Biochemist: This site on peptidyl-prolyl cis-trans isomerase C mixes greasy phenylalanine, valine and methionine side chains with lysines and glutamines that are comfortable in water. How does an antibody Fv cover the first kind while satisfying the second?

The target sequence is: MAKTAAAMHILVKEEKLALDLLEQLKNGGDFEKLAKKHSTCPSGKKGGHLGEFKQGQMVPAFDKVVFSCPELEPTGPLHTQFGYHIIKVLYRK

The starting Fv is: VH: QITLKESGPTLVKPTQTLTLTCTFSGFSLSNPDNYLSWIRQPPGKALEWLALIVSTDKPLNNPSLKSRLTVTKDTSKNQVVLTMTNMDPVDTATYYCARQEGLNNFDYWGQGTLVTVSS VL: DIQMTQSPSSLSTSVGDRVTITCRASQGIAQGVAWYQQKPGKAPKLLIYEDDKLQSGVASRFSGSGSGTDFTFTISSLQPEDVATYFCQQILGFWSTFGQGTKLEIK

Structural biologist: We can compare each mutant with the incumbent, the best design so far. All structures and effects on binding are computational predictions from a model of the interface, not measurements. Numbering is sequential along each chain; H: and L: mark the antibody's heavy and light chains, and target residues have no prefix.

Biochemist: What happens with H:Tyr35 to Trp, in CDR-H1?

Structural biologist: It ranks worse than the starting design. The tyrosine rests against Phe82, whereas the tryptophan mutant cannot be placed reliably on the target. The larger indole may not fit there, but that is an inference.

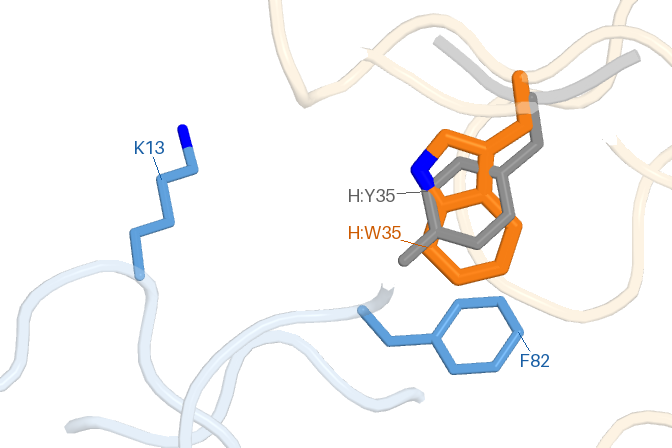
H:Tyr35 to Trp beside Lys13 and Phe82, with the old side chain gray, the new one orange and target residues blue. Throughout, dashed lines are the polar contacts of just the one model drawn; the text goes by what most predictions agree on, which may be fewer bonds.

Biochemist: And H:Thr56 to Leu, in CDR-H2?

Structural biologist: The swap is predicted to be neutral. Threonine lies against Gln81, while leucine only grazes it. Extra hydrocarbon seems to offer little beside this polar residue, and threonine stays.

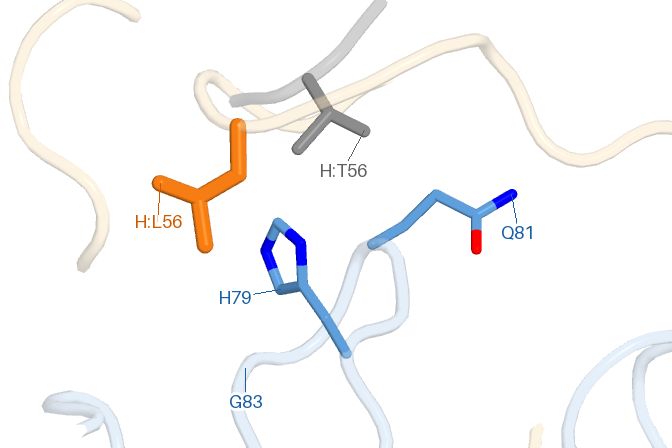
H:Thr56 to Leu, with His79, Gln81 and Gly83.

Biochemist: What about L:Asp51 to Glu, in CDR-L2?

Structural biologist: It ranks about the same, so aspartate remains. Either acid forms a salt bridge with Lys46, whose flexible side chain can presumably accommodate the extra methylene.

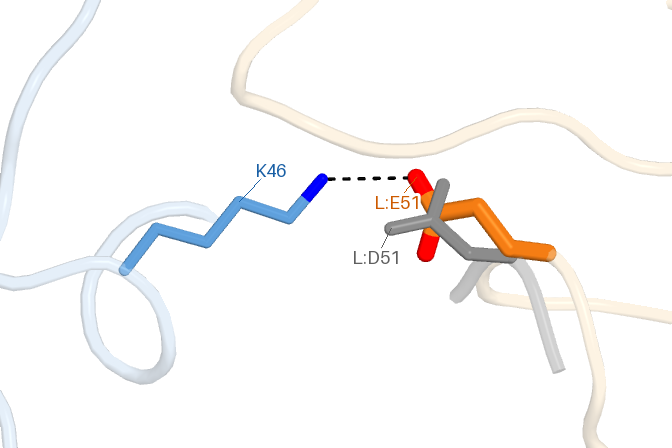
L:Asp51 to Glu, shown with Lys46.

Biochemist: How does L:Ala30 to Glu fare, in CDR-L1?

Structural biologist: Predicted affinity hardly moves. Alanine sits against His49 and Leu50; glutamate merely brushes Leu50. Elsewhere, L:Glu50 gains contact with Pro42 and L:Leu92 loses Met58. These changes may offset one another, and the swap is left behind.

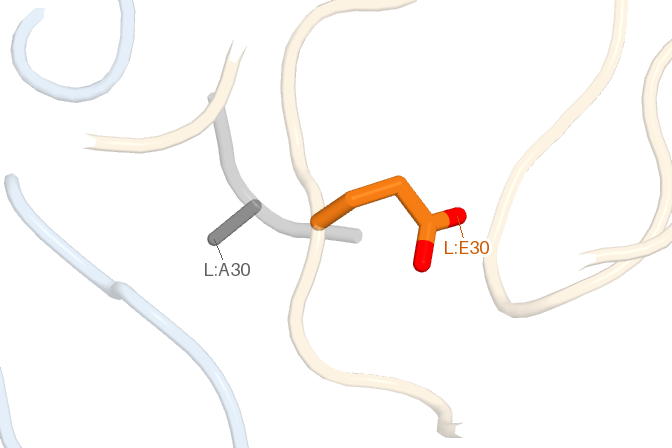
L:Ala30 to Glu, with the old binder laid onto the new pose.

Biochemist: Back in CDR-H1, what does H:Tyr35 to Gln do?

Structural biologist: It ranks level with the incumbent and is not adopted. Glutamine keeps the contact with Phe82, although L:Phe94 loses Phe62 and His85. Taken with the tryptophan result, this suggests that the position can do without a ring but has limited room.

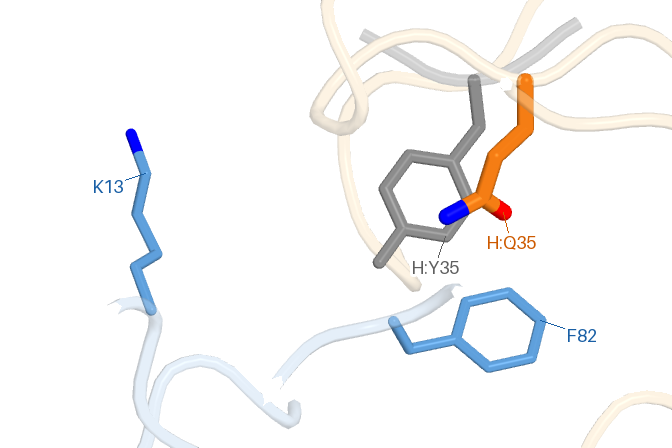
H:Tyr35 to Gln, with Lys13 and Phe82.

Biochemist: And L:Phe94 to Trp, in CDR-L3?

Structural biologist: The predicted effect is neutral. Phenylalanine nestles among Met58, Val59, Phe62, Phe82 and His85. Tryptophan gives up Met58 and Phe62 but reaches His9, while H:Tyr35 gains a hydrogen bond to Lys13 and L:Glu50 meets Pro42. Either aromatic appears able to occupy this largely nonpolar pocket. Phenylalanine stays.

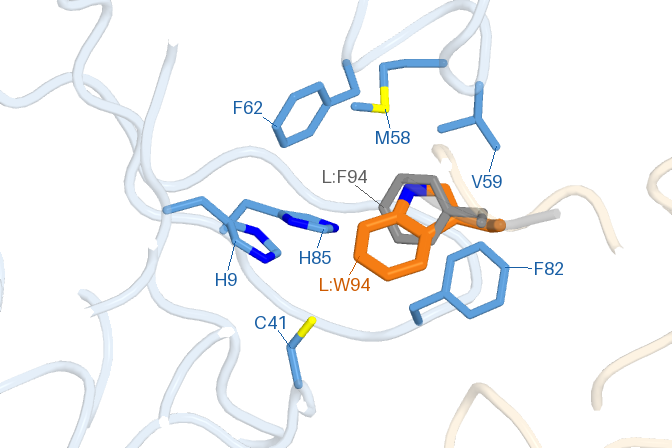
L:Phe94 to Trp among His9, Met58, Val59, Phe62, Phe82 and His85.

Biochemist: Next door, what about L:Trp95 to Pro?

Structural biologist: That mutant is predicted to bind worse. Tryptophan leans on Gln57, and with proline no dependable binding arrangement emerges. Proline removes a broad surface and restricts the backbone; either could be responsible.

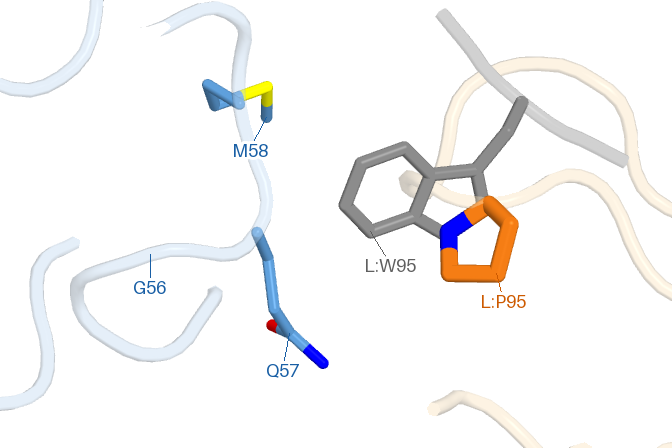
L:Trp95 to Pro, laid onto the earlier design's pose, with Gly56, Gln57 and Met58.

Biochemist: What comes of H:Pro59 to Phe, in CDR-H2?

Structural biologist: Predicted affinity falls. Proline makes only glancing contact with Gln81, and the mutant's placement is uncertain, so the contacts do not explain the drop. Perhaps the loop has trouble accommodating a bulky ring.

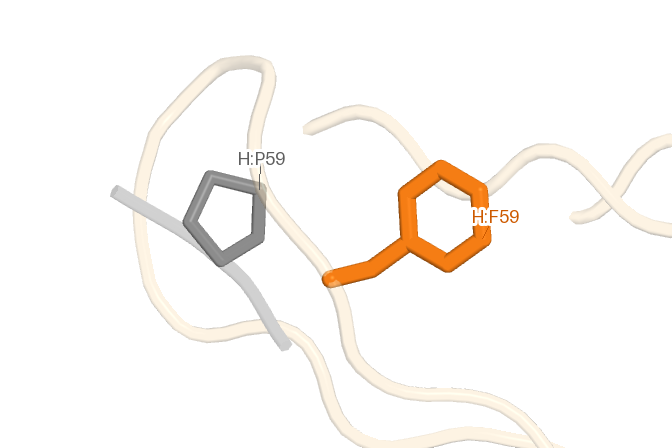
Close-up of H:Pro59 to Phe.

Biochemist: And L:Gln31 to Lys, in CDR-L1?

Structural biologist: It is predicted to be deleterious, leaving the starting design as the incumbent. Glutamine touches Ser43 and Leu50, while the lysine mutant has no well-defined position on the target. A positive charge may be unwelcome so near Lys46.

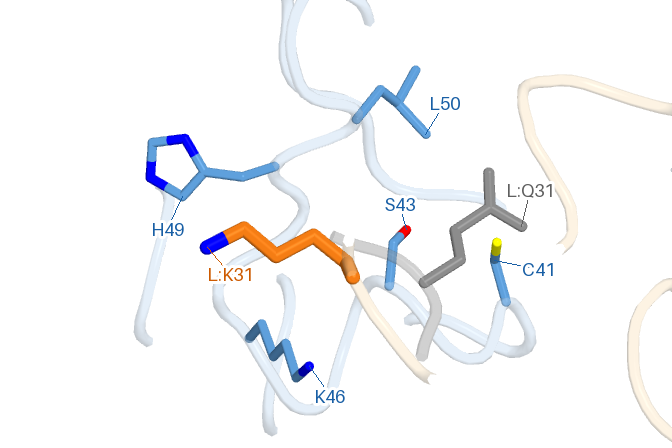
L:Gln31 to Lys, laid onto the earlier design's pose, with Cys41, Ser43, Lys46, His49 and Leu50.

Biochemist: How about H:Lys58 to Glu, in CDR-H2?

Structural biologist: It ranks better and becomes the incumbent. Both residues hydrogen-bond to Gln81 through their backbone, and L:Leu92 loses its contact with Met58, so no new contact accounts for the gain. One possibility is that reversing the charge improves longer-range attraction to this lysine-rich site.

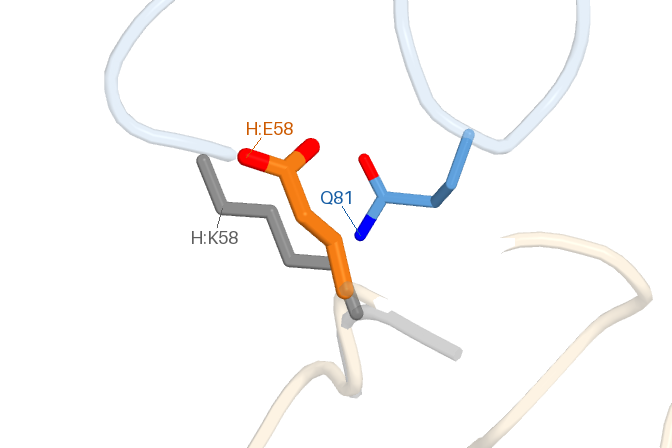
H:Lys58 to Glu, shown with Gln81.

Biochemist: On that background, what does L:Phe94 to Asn do?

Structural biologist: Predicted affinity falls sharply. In this incumbent the ring lies against Met58, Phe82 and His85; with asparagine, the complex cannot be modelled with confidence. Since tryptophan is tolerated, the pocket probably needs a large hydrophobic surface, which a small polar amide cannot supply.

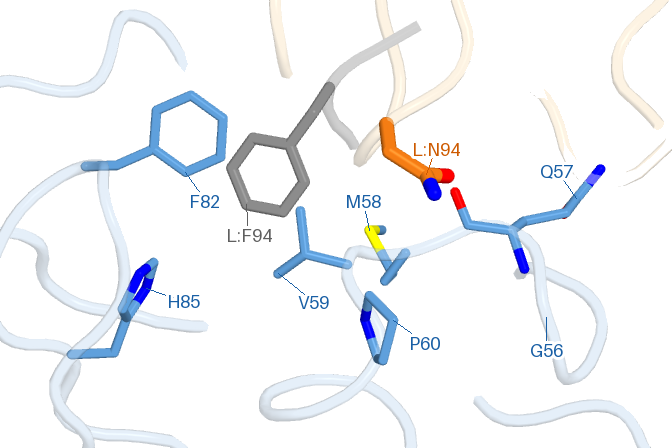
L:Phe94 to Asn, with Gln57, Met58, Val59, Phe82 and His85.

Biochemist: And H:Asp33 to Lys, in CDR-H1?

Structural biologist: It ranks far worse. The aspartate forms a salt bridge with Lys13 in the starting design, though it scarcely reaches it in the incumbent. The mutant gives no trustworthy arrangement. Repulsion between the lysines is a plausible cause, since charges interact without touching.

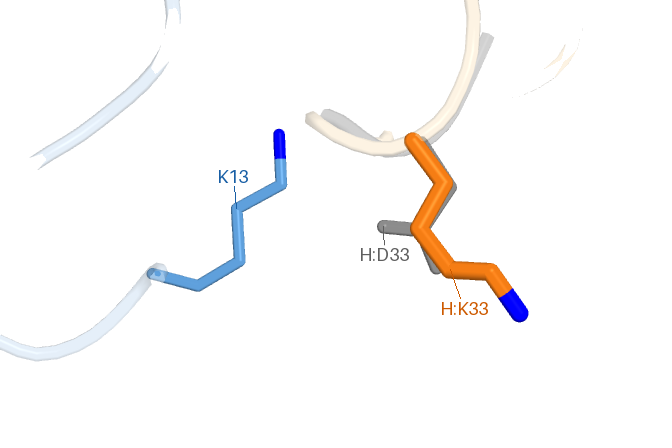
H:Asp33 to Lys, laid onto the earlier design's pose, with Lys13.

Biochemist: What about H:Pro59 to Leu?

Structural biologist: It is predicted to be neutral and is not kept. Neither residue holds a consistent contact with the target. Elsewhere, H:Glu58 settles against Gln81, H:Leu60 meets Phe82, and Gln57 gains a hydrogen bond from L:Gln27 while losing L:Trp95. Proline itself thus seems dispensable, and phenylalanine's problem may be its shape, though the backgrounds differ.

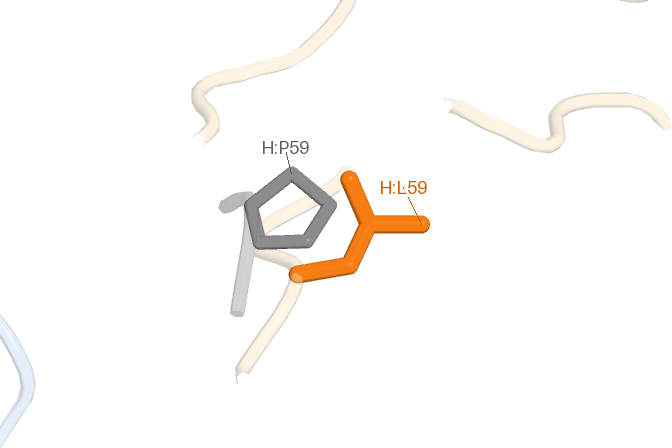
Close-up of H:Pro59 to Leu.

Biochemist: How does H:Gly102 to Asn fare, in CDR-H3?

Structural biologist: The predicted effect is positive, and it joins H:Glu58 in the incumbent. Glycine has no lasting target contact, whereas asparagine hydrogen-bonds to Lys13. H:Tyr35 also gains a bond to that lysine, and H:Leu60 contacts Phe82. An amide oxygen is a good acceptor for an ammonium group, so better satisfying Lys13 probably contributes.

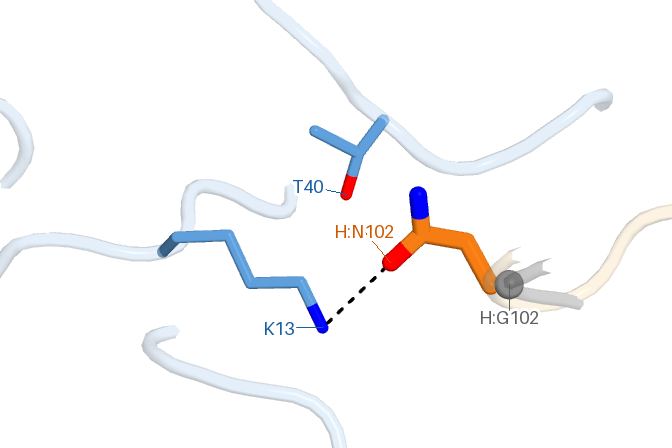
H:Gly102 to Asn, with Lys13 and Thr40.

Biochemist: And H:Val54 to Thr, in CDR-H2?

Structural biologist: Predicted affinity rises greatly, making this mutant the incumbent. Valine simply rests on Gln81; threonine hydrogen-bonds to its backbone. Replacing a methyl with a hydroxyl preserves the branched shape while giving a polar backbone group a partner. That apparently outweighs the packing lost between L:Phe94 and Met58 and between L:Trp95 and Gln57.

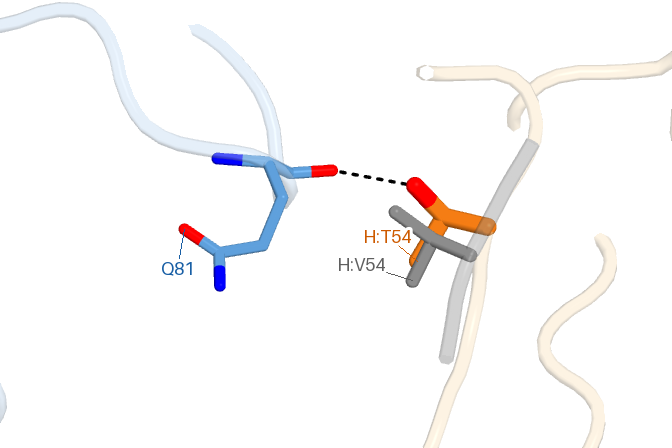
H:Val54 to Thr, shown with Gln81.

Biochemist: What does H:Pro32 to Ala do, in CDR-H1?

Structural biologist: It ranks about the same, so proline stays. Both residues hydrogen-bond to Lys13 through their backbone, which may be why the side chain matters little. L:Leu92 picks up contact with Gln57 without evident benefit.

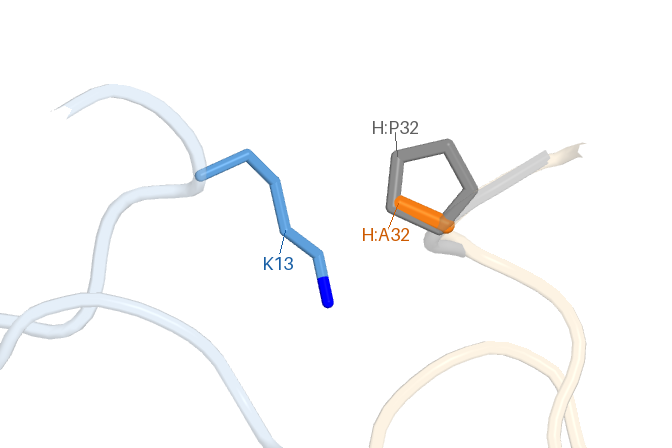
H:Pro32 to Ala, shown with Lys13.

Biochemist: Which design ranks best overall?

Structural biologist: The one combining H:Lys58 to Glu, H:Gly102 to Asn and H:Val54 to Thr. It is predicted to bind far better than the starting design, and its interface is modelled with confidence.

Its sequence is: VH: QITLKESGPTLVKPTQTLTLTCTFSGFSLSNPDNYLSWIRQPPGKALEWLALITSTDEPLNNPSLKSRLTVTKDTSKNQVVLTMTNMDPVDTATYYCARQENLNNFDYWGQGTLVTVSS VL: DIQMTQSPSSLSTSVGDRVTITCRASQGIAQGVAWYQQKPGKAPKLLIYEDDKLQSGVASRFSGSGSGTDFTFTISSLQPEDVATYFCQQILGFWSTFGQGTKLEIK

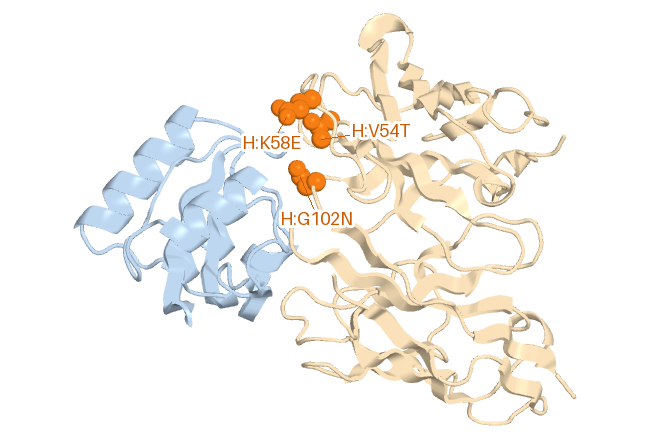
The whole final complex, with the target pale blue, the binder pale orange and side chains that differ from the start as orange spheres.

Biochemist: So what does this target want from a binder?

Structural biologist: The predictions favor a hydrophobic center surrounded by well-placed polar partners. An aromatic at L:94 fills the pocket formed by His9, Val59, Phe62, Phe82 and His85. Beside it, L:Trp95 covers Met58 and Val59 and hydrogen-bonds to the backbone of Gln57. H:Tyr35, H:Leu52, H:Leu60 and H:Leu103 gather around Phe82.

At the edges, they favor a small hydroxyl side chain at H:54 for the backbone of Gln81, and an amide at H:102 for Lys13, which also bonds to H:Tyr35 and the backbone of H:Pro32. Acids at L:50 and L:51 pair with Lys45 and Lys46, and glutamate is preferred to lysine at H:58.

They argue against lysine at H:33 or L:31, near the target's own lysines, and against a small polar residue at L:94 or proline at L:95. Extra bulk is no general remedy either: tryptophan at H:35 and phenylalanine at H:59 are both predicted to weaken binding.